A lone tyrosine is the only aromatic residue in a site crowded with arginines and glutamates. The site belongs to the target, an ArsR family transcriptional regulator from Pseudomonadota, and the binder is an antibody Fv. All structures and effects on binding described here come from computation, not experiment.

Target sequence: MARNAPQIVALLKALSHEGRLAILCHLAEAERSVTELERLLGLRQAAVSQQLARLRADGLVQARRDGKAIHYSLVEGPARRLIAELYRTCCAVT

Starting antibody: VH: QVQLQESGPGLVKPSQTLSLTCTVSAYSRTLIGQWNWIRQHPGKGLEWIGYIASAGSTKYNPSLKSRVTISRDTSKNQFSLKLSSVTAADTAVYYCARALSLDTFDSWGQGTTLTVSS VL: DIQMTQSPSSLSASVGDRVTITCRASQNIYDSLAWYQQKPGKVPKPLIYSADILQSGVPSRFSGSGSGTDFTLTISSLQPEDVATYFCHQFVRNRSTFGAGTKLELK

The two are predicted to dock like this:
């Protein structure tokens, strides 16, 4: 428990915001570019980028460059496992 | 509870394009999750080909990427594999499979055998 | 790009034996590892996800352990119905690779 507490606390704080929740759910399904997240969320690049910067600073998401595009994915570890369970239970329902 | 069924030609000549379709029997009109193609060569292990996810996000095995296209038709609850320029090395059982959240392939089709022969 | 080295490639064991199968990843995959059972003529069936969590309906004689690069599947007391090929599978960054498999047979 103690080893994972900072990441779990960061996850709980992130989940208090609808935009960050939505981003985490979409990343639970697949790695995505910023452009894909804009389209999925119906938000402008600046709004998506602001939330991604917050999530990255909290250690919940990571960036990878693929040519000129930047792709985001969940950081591996206990928080990713909890997000996956949340996705299966809450985000993936009709 | 999701059921998957592959369909395709069974036999394809070298240099042609393989085309397979996976039909999903699902509760929802929306295909949620990662929808994967995986193959297994005779008497050997499994090789991941790629997936398609919501909003059309795709990812392909780098060793096959130049020849692979995965697409979906959400109105028919189907997703498809096209593999171009096939050779005898592409002979395998092809499976479609679902992953909900990056953890496991929790649902598999029965598999369809594809043979590449002249 | 992440290679999974599975060992042994085959083994024979008697009913009641403890069986251990290993997988080694070429780089850190954390706990992003699953184990599958494939019986002859059948499709793969998930056994374990997140390295050590049993899939629903899997007998408790199956267990997984490990993190980082070294992982183990254990069958505490082999049963006849456990004859199968076992595969490990990693999915770090949405890129799946499989081990070559371990064929388990009865003596």
């Amino acid at each position: 428990m103690a080893r994972n507490a900072p990441q779990i606390v960061a996850l709980l704080k992130a989940l208090s915001h609808e935009g960050r929740l939505a981003i985490l759910c979409h990343l639970a399904e697949a790695e995505r570019s910023v452009t894909e997240l804009e389209r999925l969320l119906g938000l402008r690049q600046a709004a998506v980028s602001q939330q991604l910067a917050r999530l990255r600073a909290d250690g919940l998401v990571q960036a990878r460059r693929d040519g000129k595009a930047i792709h985001y994915s969940l950081v591996e570890g206990p928080a990713r496992r909890l997000i996956a369970e949340l996705y299966r239970t809450c985000c993936a329902v009709t | 509870q999701v059921q998957l069924q592959e369909s395709g030609p069974g036999l394809v000549k070298p240099s042609q394009t393989l085309s397979l379709t996976c039909t999903v029997s699902a509760y929802s009109r929306t295909l949620i999750g990662q929808w994967n193609w995986i193959r297994q060569h005779p008497g050997k292990g499994l090789e991941w080909i790629g997936y398609i996810a919501s909003a059309g996000s795709t990812k392909y095995n780098p060793s096959l990427k130049s020849r692979v296209t995965i697409s979906r038709d959400t109105s028919k609850n189907q997703f498809s594999l096209k593999l171009s320029s096939v050779t005898a090395a592409d002979t395998a059982v092809y499976y479609c499979a679902r992953a909900l959240s990056l953890d496991t392939f929790d649902s598999w089709g029965q598999g369809t055998t594809l043979t590449v022969s002249s | 790009d992440i290679q999974m080295t599975q060992s042994p490639s085959s083994l024979s064991a008697s009913v009641g034996d403890r069986v251990t199968i290993t997988c080694r990843a070429s780089q850190n995959i954390y706990d992003s590892l699953a184990w599958y059972q494939q019986k002859p003529g059948k499709v793969p069936k998930p056994l374990i996800y997140s390295a050590d969590i049993l899939q629903s309906g899997v007998p408790s004689r199956f267990s997984g352990s490990g993190s980082g690069t070294d992982f183990t599947l254990t069958i505490s007391s082999l049963q006849p119905e456990d004859v199968a090929t076992y595969f490990c599978h990693q999915f770090v960054r949405n890129r799946s690779t499989f081990g070559a498999g371990t064929k388990l047979e009865l003596k």

Numbering is sequential along each chain. Antibody residues are marked heavy or light, and unmarked residues are the target's. Each round alters the parent, the best design so far.

The first round is heavy p.Tyr27Ile + heavy p.Ser54Val + light p.Asn94Asp. Heavy Tyr27 has no lasting target contact, heavy Ser54 hydrogen-bonds to Glu29 and Arg32, and light Asn94 rests against Ala30 and Glu31. The variant scores far below the parent and cannot be placed reliably. Valine lacks serine's hydroxyl and aspartate could repel Glu31, but no single change can be blamed.

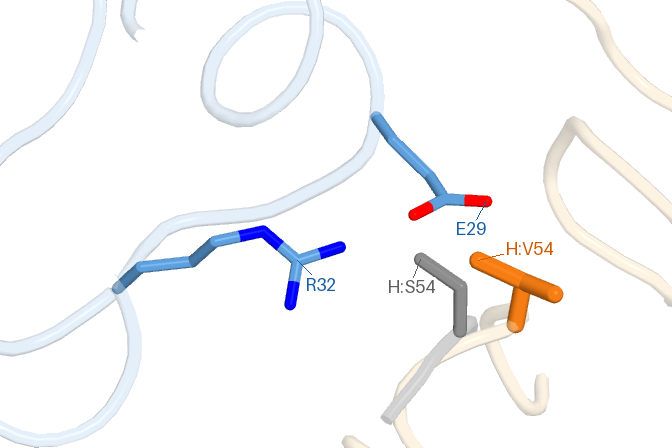
Heavy p.Ser54Val with Glu29 and Arg32, showing the old side chain in gray, the new in orange and target residues in blue. Throughout, dashed lines are the polar contacts of just the one model drawn; the text follows the consensus of the predictions, so the two can differ.

Light p.Arg95Gly replaces a CDR-L3 residue with no consistent target contact. By the model, this design is less likely to bind. Its placement is uncertain, so contacts offer no explanation; glycine may loosen the loop.

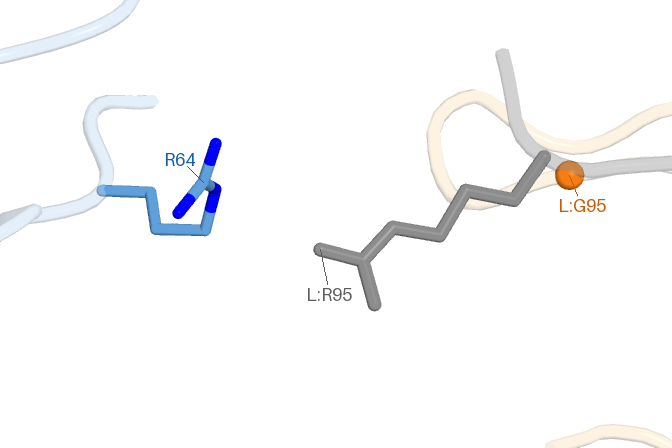
Light p.Arg95Gly with Arg64.

Heavy p.Asp103Ser alters a CDR-H3 aspartate that forms salt bridges with Arg80 and Arg88. Predicted binding is essentially unchanged. Serine keeps a hydrogen bond to Arg88, which may be enough.

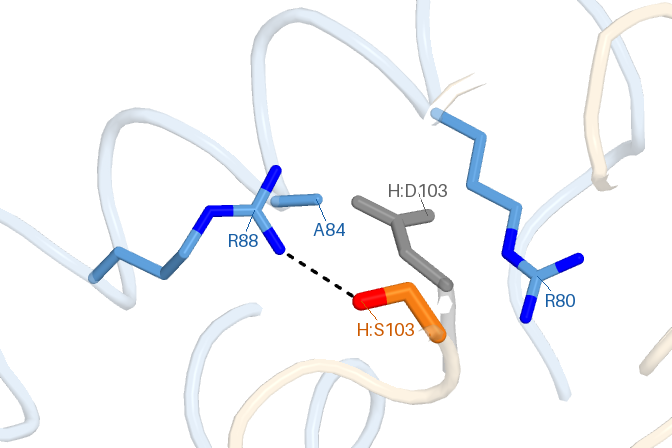
Heavy p.Asp103Ser with Arg80, Ala84 and Arg88.

Heavy p.Asp103Asn swaps the same bridging acid for its amide. It scores level with the parent. Asparagine only grazes Arg80, so even the bond to Arg88 seems dispensable, perhaps because exposed polar pairs gain little over contact with water.

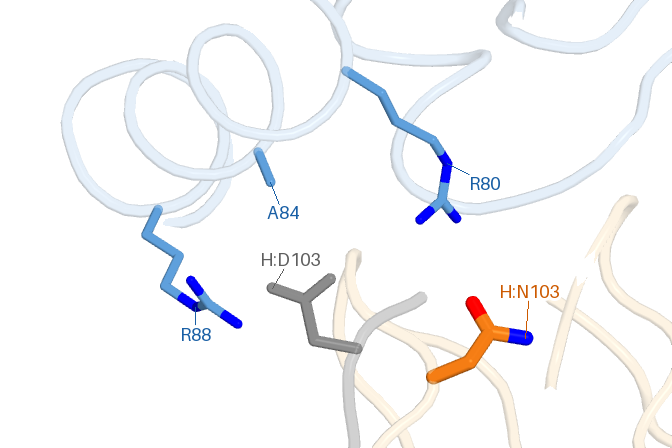
Heavy p.Asp103Asn with Arg80, Ala84 and Arg88.

Heavy p.Tyr27Trp enlarges the CDR-H1 tyrosine that has no regular target partner. The design is far less likely to bind, by the model, and finds no dependable position. Since this change acts alone, the tyrosine may support the loop's shape in a way tryptophan cannot.

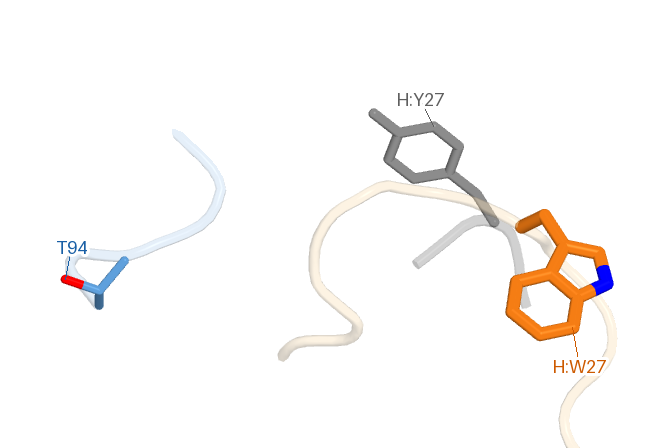
Heavy p.Tyr27Trp with Thr94.

Heavy p.Tyr27Ser + heavy p.Asp103Tyr + light p.Arg93Thr replaces that tyrosine, the acid bridging Arg80 and Arg88, and an arginine that brushes Glu31, Gln62 and Glu76. The result falls far below the parent, with no trustworthy placement. Losing heavy Tyr27 is a plausible cause, though the other changes may contribute.

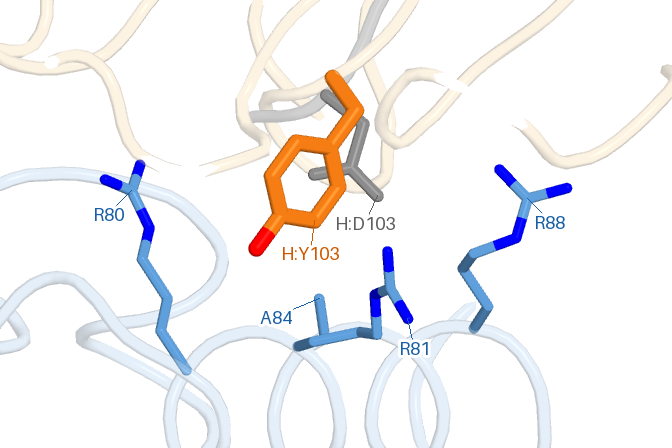
Heavy p.Asp103Tyr with Arg80, Arg81, Ala84 and Arg88.

In heavy p.Ile32Phe + heavy p.Ala55Glu + heavy p.Gly56Glu, the isoleucine lies against Ala92, the alanine meets Leu40 and bonds to Arg39 through its backbone, and the glycine has no stable contact. Predicted binding stays about the same. Heavy Glu55 bridges to Arg39 and still meets Leu40, but heavy Glu56 finds no partner, heavy Phe32 touches only lightly, and heavy Ser57 loses its bond to Arg32. Gains and losses may cancel.

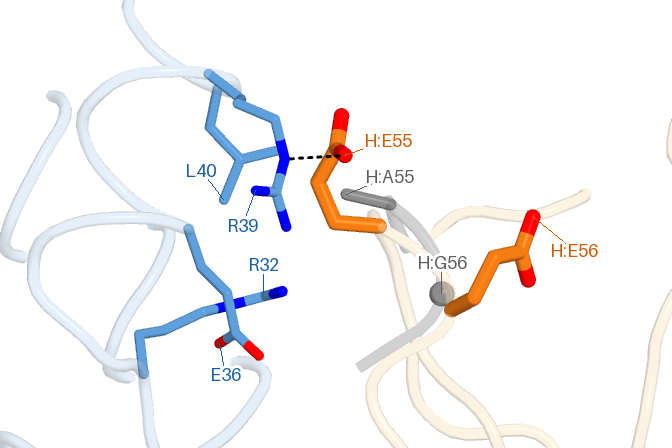
Heavy p.Ala55Glu + heavy p.Gly56Glu with Arg32, Glu36, Arg39 and Leu40.

Heavy p.Leu102Pro changes a CDR-H3 residue that leans on Ala28. It is predicted to bind more tightly and becomes the parent. Proline only skims Ala28, while heavy Tyr51 gains a hydrogen bond to the Glu31 backbone. The benefit may come from a stiffer loop that seats the antibody better.

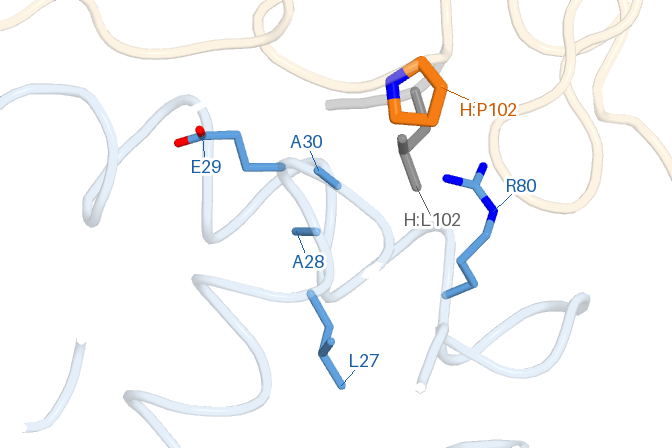
Heavy p.Leu102Pro with Leu27, Ala28, Glu29, Ala30 and Arg80.

Next comes heavy p.Gln34Asn + heavy p.Ser101Gly + light p.Arg93Asn. In this parent the glutamine bonds to the Glu29 backbone and the serine to Arg88, while the arginine lies against Gln62 and bonds to Glu76 through its backbone. The variant scores above the parent and replaces it. Both asparagines preserve the backbone bonds, and light Asn93 adds a hydrogen bond to Gln62. Heavy Gly101 makes little contact, but new bonds run from the heavy Gly33 backbone to Tyr87 and from the heavy Leu100 backbone to Arg88. Smaller side chains may let the loops settle closer, though the credit cannot be divided.

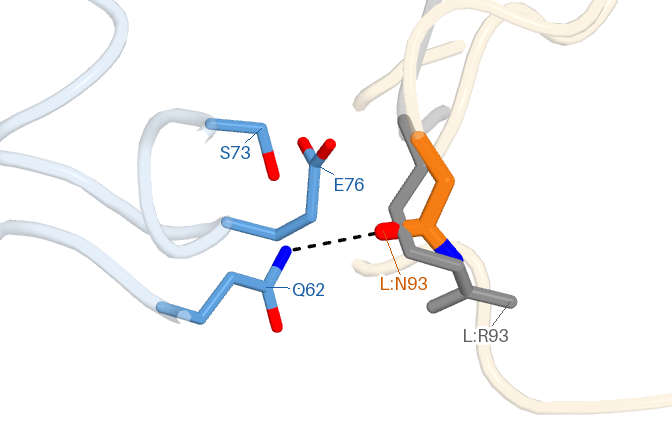
Light p.Arg93Asn with Gln62, Ser73 and Glu76.

Heavy p.Ile32Ala + heavy p.Ala55Asp + light p.Asn94His alters residues touching, respectively, Tyr87 and Ala92, Leu40, and Glu31. Tighter binding is predicted, and all three are carried forward. Heavy Ala32 keeps the Ala92 contact. Heavy Asp55 bridges to both Arg32 and Arg39, although it sits near the like-charged Glu29 and heavy Ser54 lets go of Arg32. Light His94 bonds to the Leu27 backbone and nestles against Glu29 and Ala30. An acid suits that arginine pair, but the earlier glutamate came with no net gain, so charge alone may not explain this result.

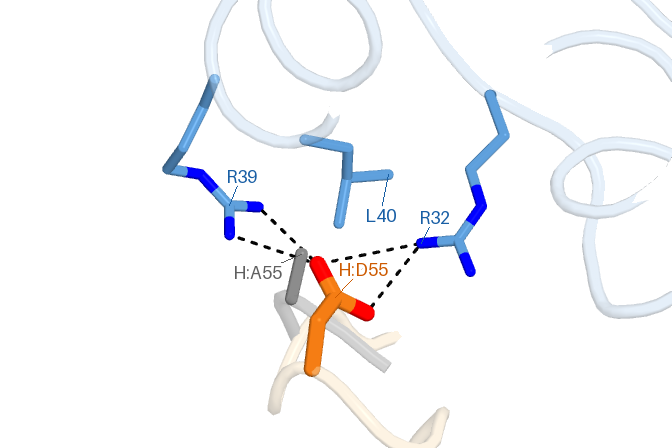
Heavy p.Ala55Asp with Arg32, Arg39 and Leu40.

Heavy p.Gly101Trp + heavy p.Asp103Gln + light p.Val92Arg replaces a glycine grazing Ala28, Tyr87 and Arg88, the acid paired with Arg88, and a valine against Glu76. Predicted binding is much weaker. Tryptophan spreads across Ala28, Leu74, Glu76, Arg80, Ile83 and Ala84, the glutamine just reaches Glu29, and the arginine bonds to Gln62. The antibody shifts and heavy Leu100 loses Arg88, suggesting that the added bulk displaces better contacts.

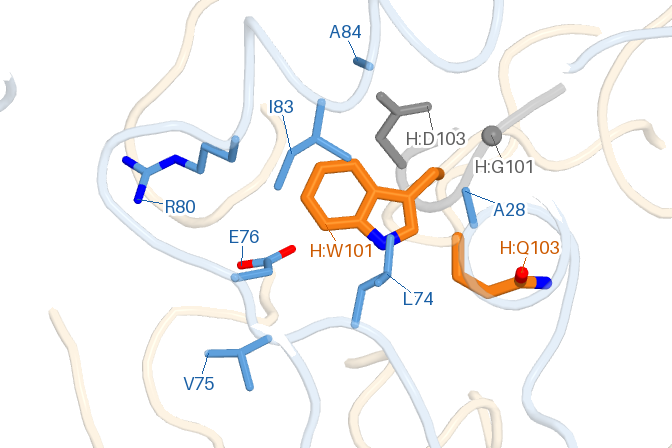
Heavy p.Gly101Trp + heavy p.Asp103Gln with Ala28, Leu74, Val75, Glu76, Arg80, Ile83 and Ala84.

Heavy p.Gly33Lys adds a side chain where the backbone bonds to Glu29 and Tyr87. The model makes this design far less likely to bind. Lysine merely brushes both residues, forming no salt bridge, and the heavy Leu100 backbone bond to Arg88 also goes. So close an approach probably leaves no room for a long side chain.

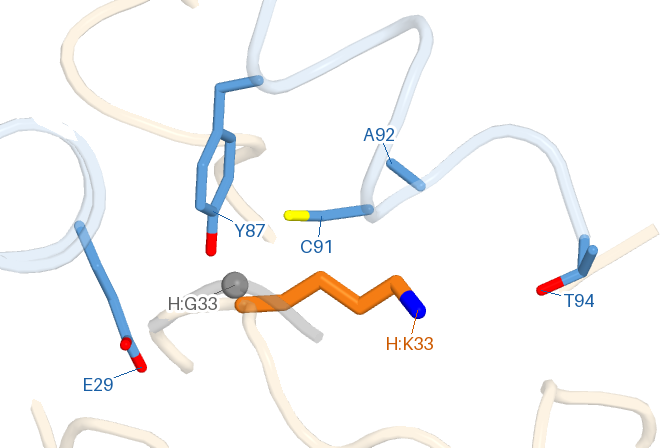
Heavy p.Gly33Lys with Glu29, Tyr87, Cys91, Ala92 and Thr94.

Heavy p.Ala32Val + heavy p.Gly101Phe + light p.Ser32Thr enlarges the alanine on Ala92, the glycine near Ala28, Tyr87 and Arg88, and a serine bonded to Glu76. It scores far below the parent. Valine retains Ala92, and phenylalanine contacts Ala28, Leu74, Arg80, Ala84 and Tyr87 while its backbone bonds to Arg88. However, threonine touches Glu76 without bonding, and hydrogen bonds to Tyr87, Glu31 and Arg32 are lost elsewhere. The ring may act as a wedge, though it is never tested alone.

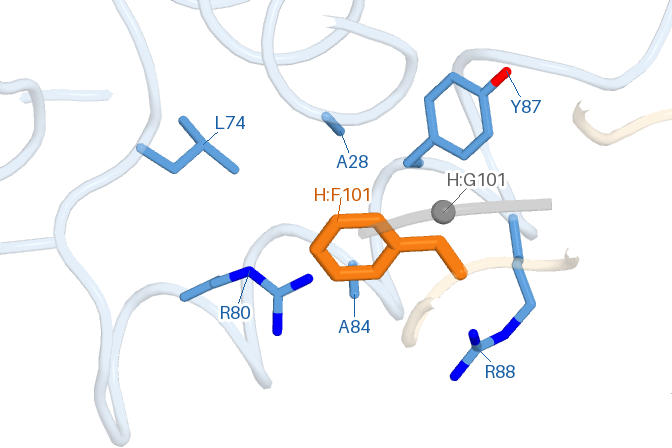
Heavy p.Gly101Phe with Ala28, Leu74, Arg80, Ala84, Tyr87 and Arg88.

Heavy p.Ser57Ile replaces a hydrogen-bond partner of Arg32. Predicted binding hardly moves. Isoleucine lies against Glu36, perhaps making up for that bond and for the lost link between heavy Tyr51 and Glu31.

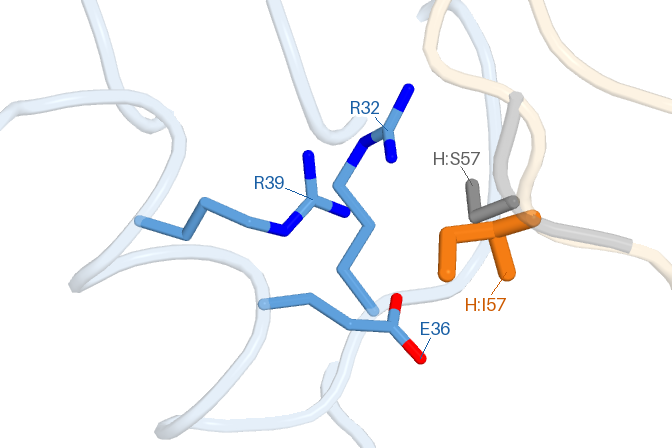
Heavy p.Ser57Ile with Arg32, Glu36 and Arg39.

In light p.Asp31Gln + light p.Ser50Glu + light p.Val92Ser, the aspartate bridges Arg80 and Arg81, the serine bonds to Arg80 and touches Arg81, and the valine meets Glu76. The variant is predicted to bind more weakly. Light Glu50 pairs with Arg81 and the light Ser92 backbone bonds to Arg80, but light Gln31 scarcely reaches Arg81 and light Asp52 loses its bridge to it. One relocated acid apparently cannot replace the original network.

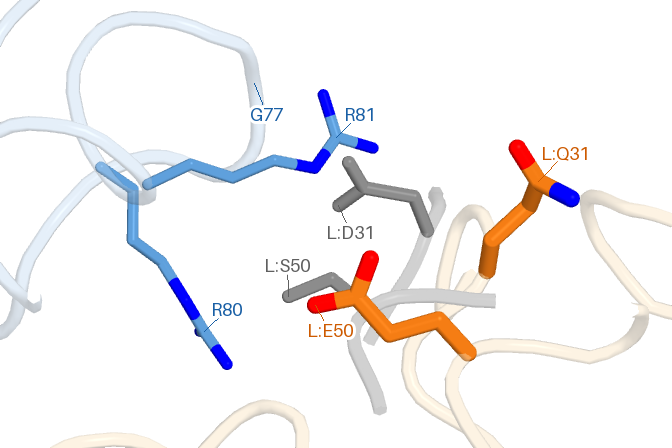
Light p.Asp31Gln + light p.Ser50Glu with Gly77, Arg80 and Arg81.

Light p.Tyr49Asp changes a framework residue hydrogen-bonded to Glu85. It scores on a par with the parent, which stays. The aspartate finds no lasting partner and light Asp52 loses Arg81, but heavy Asp103 regains Arg80. Neighbouring contacts seem able to compensate.

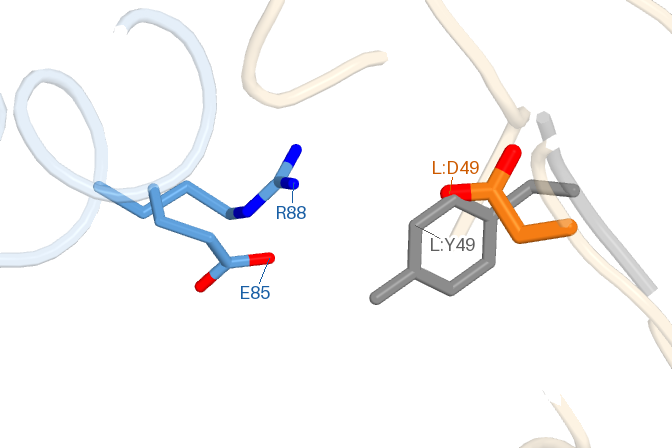
Light p.Tyr49Asp with Glu85 and Arg88.

Heavy p.Pro102Ile + light p.Tyr30Phe + light p.Asp31Tyr replaces the proline now set against Ala28, Arg80 and Ala84, a tyrosine on Glu76, and the acid bridging Arg80 and Arg81. Weaker binding is predicted. Isoleucine keeps only Ala84, phenylalanine covers Glu76 and Gly77, and the new tyrosine lies along Gly77, Pro78 and Arg81. The added surface probably fails to repay the lost salt bridges and loop rigidity.

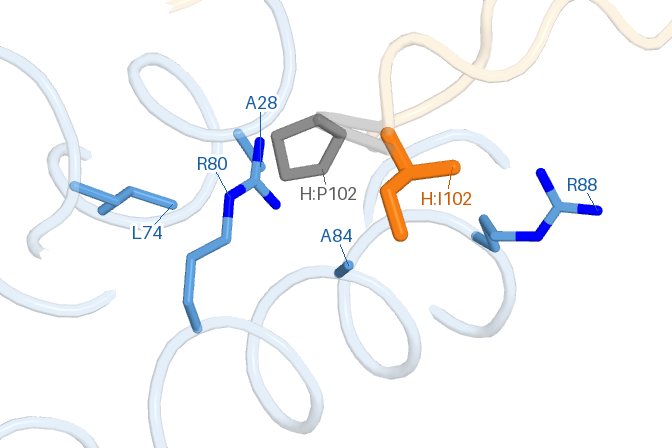
Heavy p.Pro102Ile with Ala28, Leu74, Arg80, Ala84 and Arg88.

The best design overall is the parent from round ten. It scores far above the start, with a confidently predicted interface, and carries heavy p.Ile32Ala + p.Gln34Asn + p.Ala55Asp + p.Ser101Gly + p.Leu102Pro and light p.Arg93Asn + p.Asn94His.

Final antibody: VH: QVQLQESGPGLVKPSQTLSLTCTVSAYSRTLAGNWNWIRQHPGKGLEWIGYIASDGSTKYNPSLKSRVTISRDTSKNQFSLKLSSVTAADTAVYYCARALGPDTFDSWGQGTTLTVSS VL: DIQMTQSPSSLSASVGDRVTITCRASQNIYDSLAWYQQKPGKVPKPLIYSADILQSGVPSRFSGSGSGTDFTLTISSLQPEDVATYFCHQFVNHRSTFGAGTKLELK

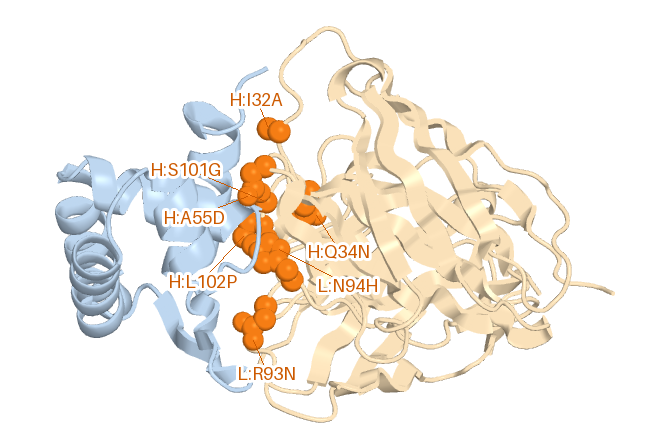
The whole final complex, with the target in pale blue, the antibody in pale orange and side chains that differ from the start as orange spheres.

The predictions favor compact loops that bring their backbone close to Glu29, Tyr87 and Arg88, with glycine at heavy 33, proline at heavy 102 and the nonpolar heavy Leu100 against Tyr87, Arg88 and Ala92. On evidence from grouped changes, they also favor small residues at heavy 32 and 101, aspartate at heavy 55 for Arg32 and Arg39, and aspartate at light 31 for Arg80 and Arg81. Neutral hydrogen-bonding side chains at heavy 34 and 54 and light 32, 93 and 94 complete the modelled interface.

Heavy 57, heavy 103 and light 49 tolerate the single changes tried. The predictions argue against bulk at heavy 33 or 101, even where it adds contacts, and against replacing heavy Tyr27 or light Arg95, which appear to matter without holding the target directly.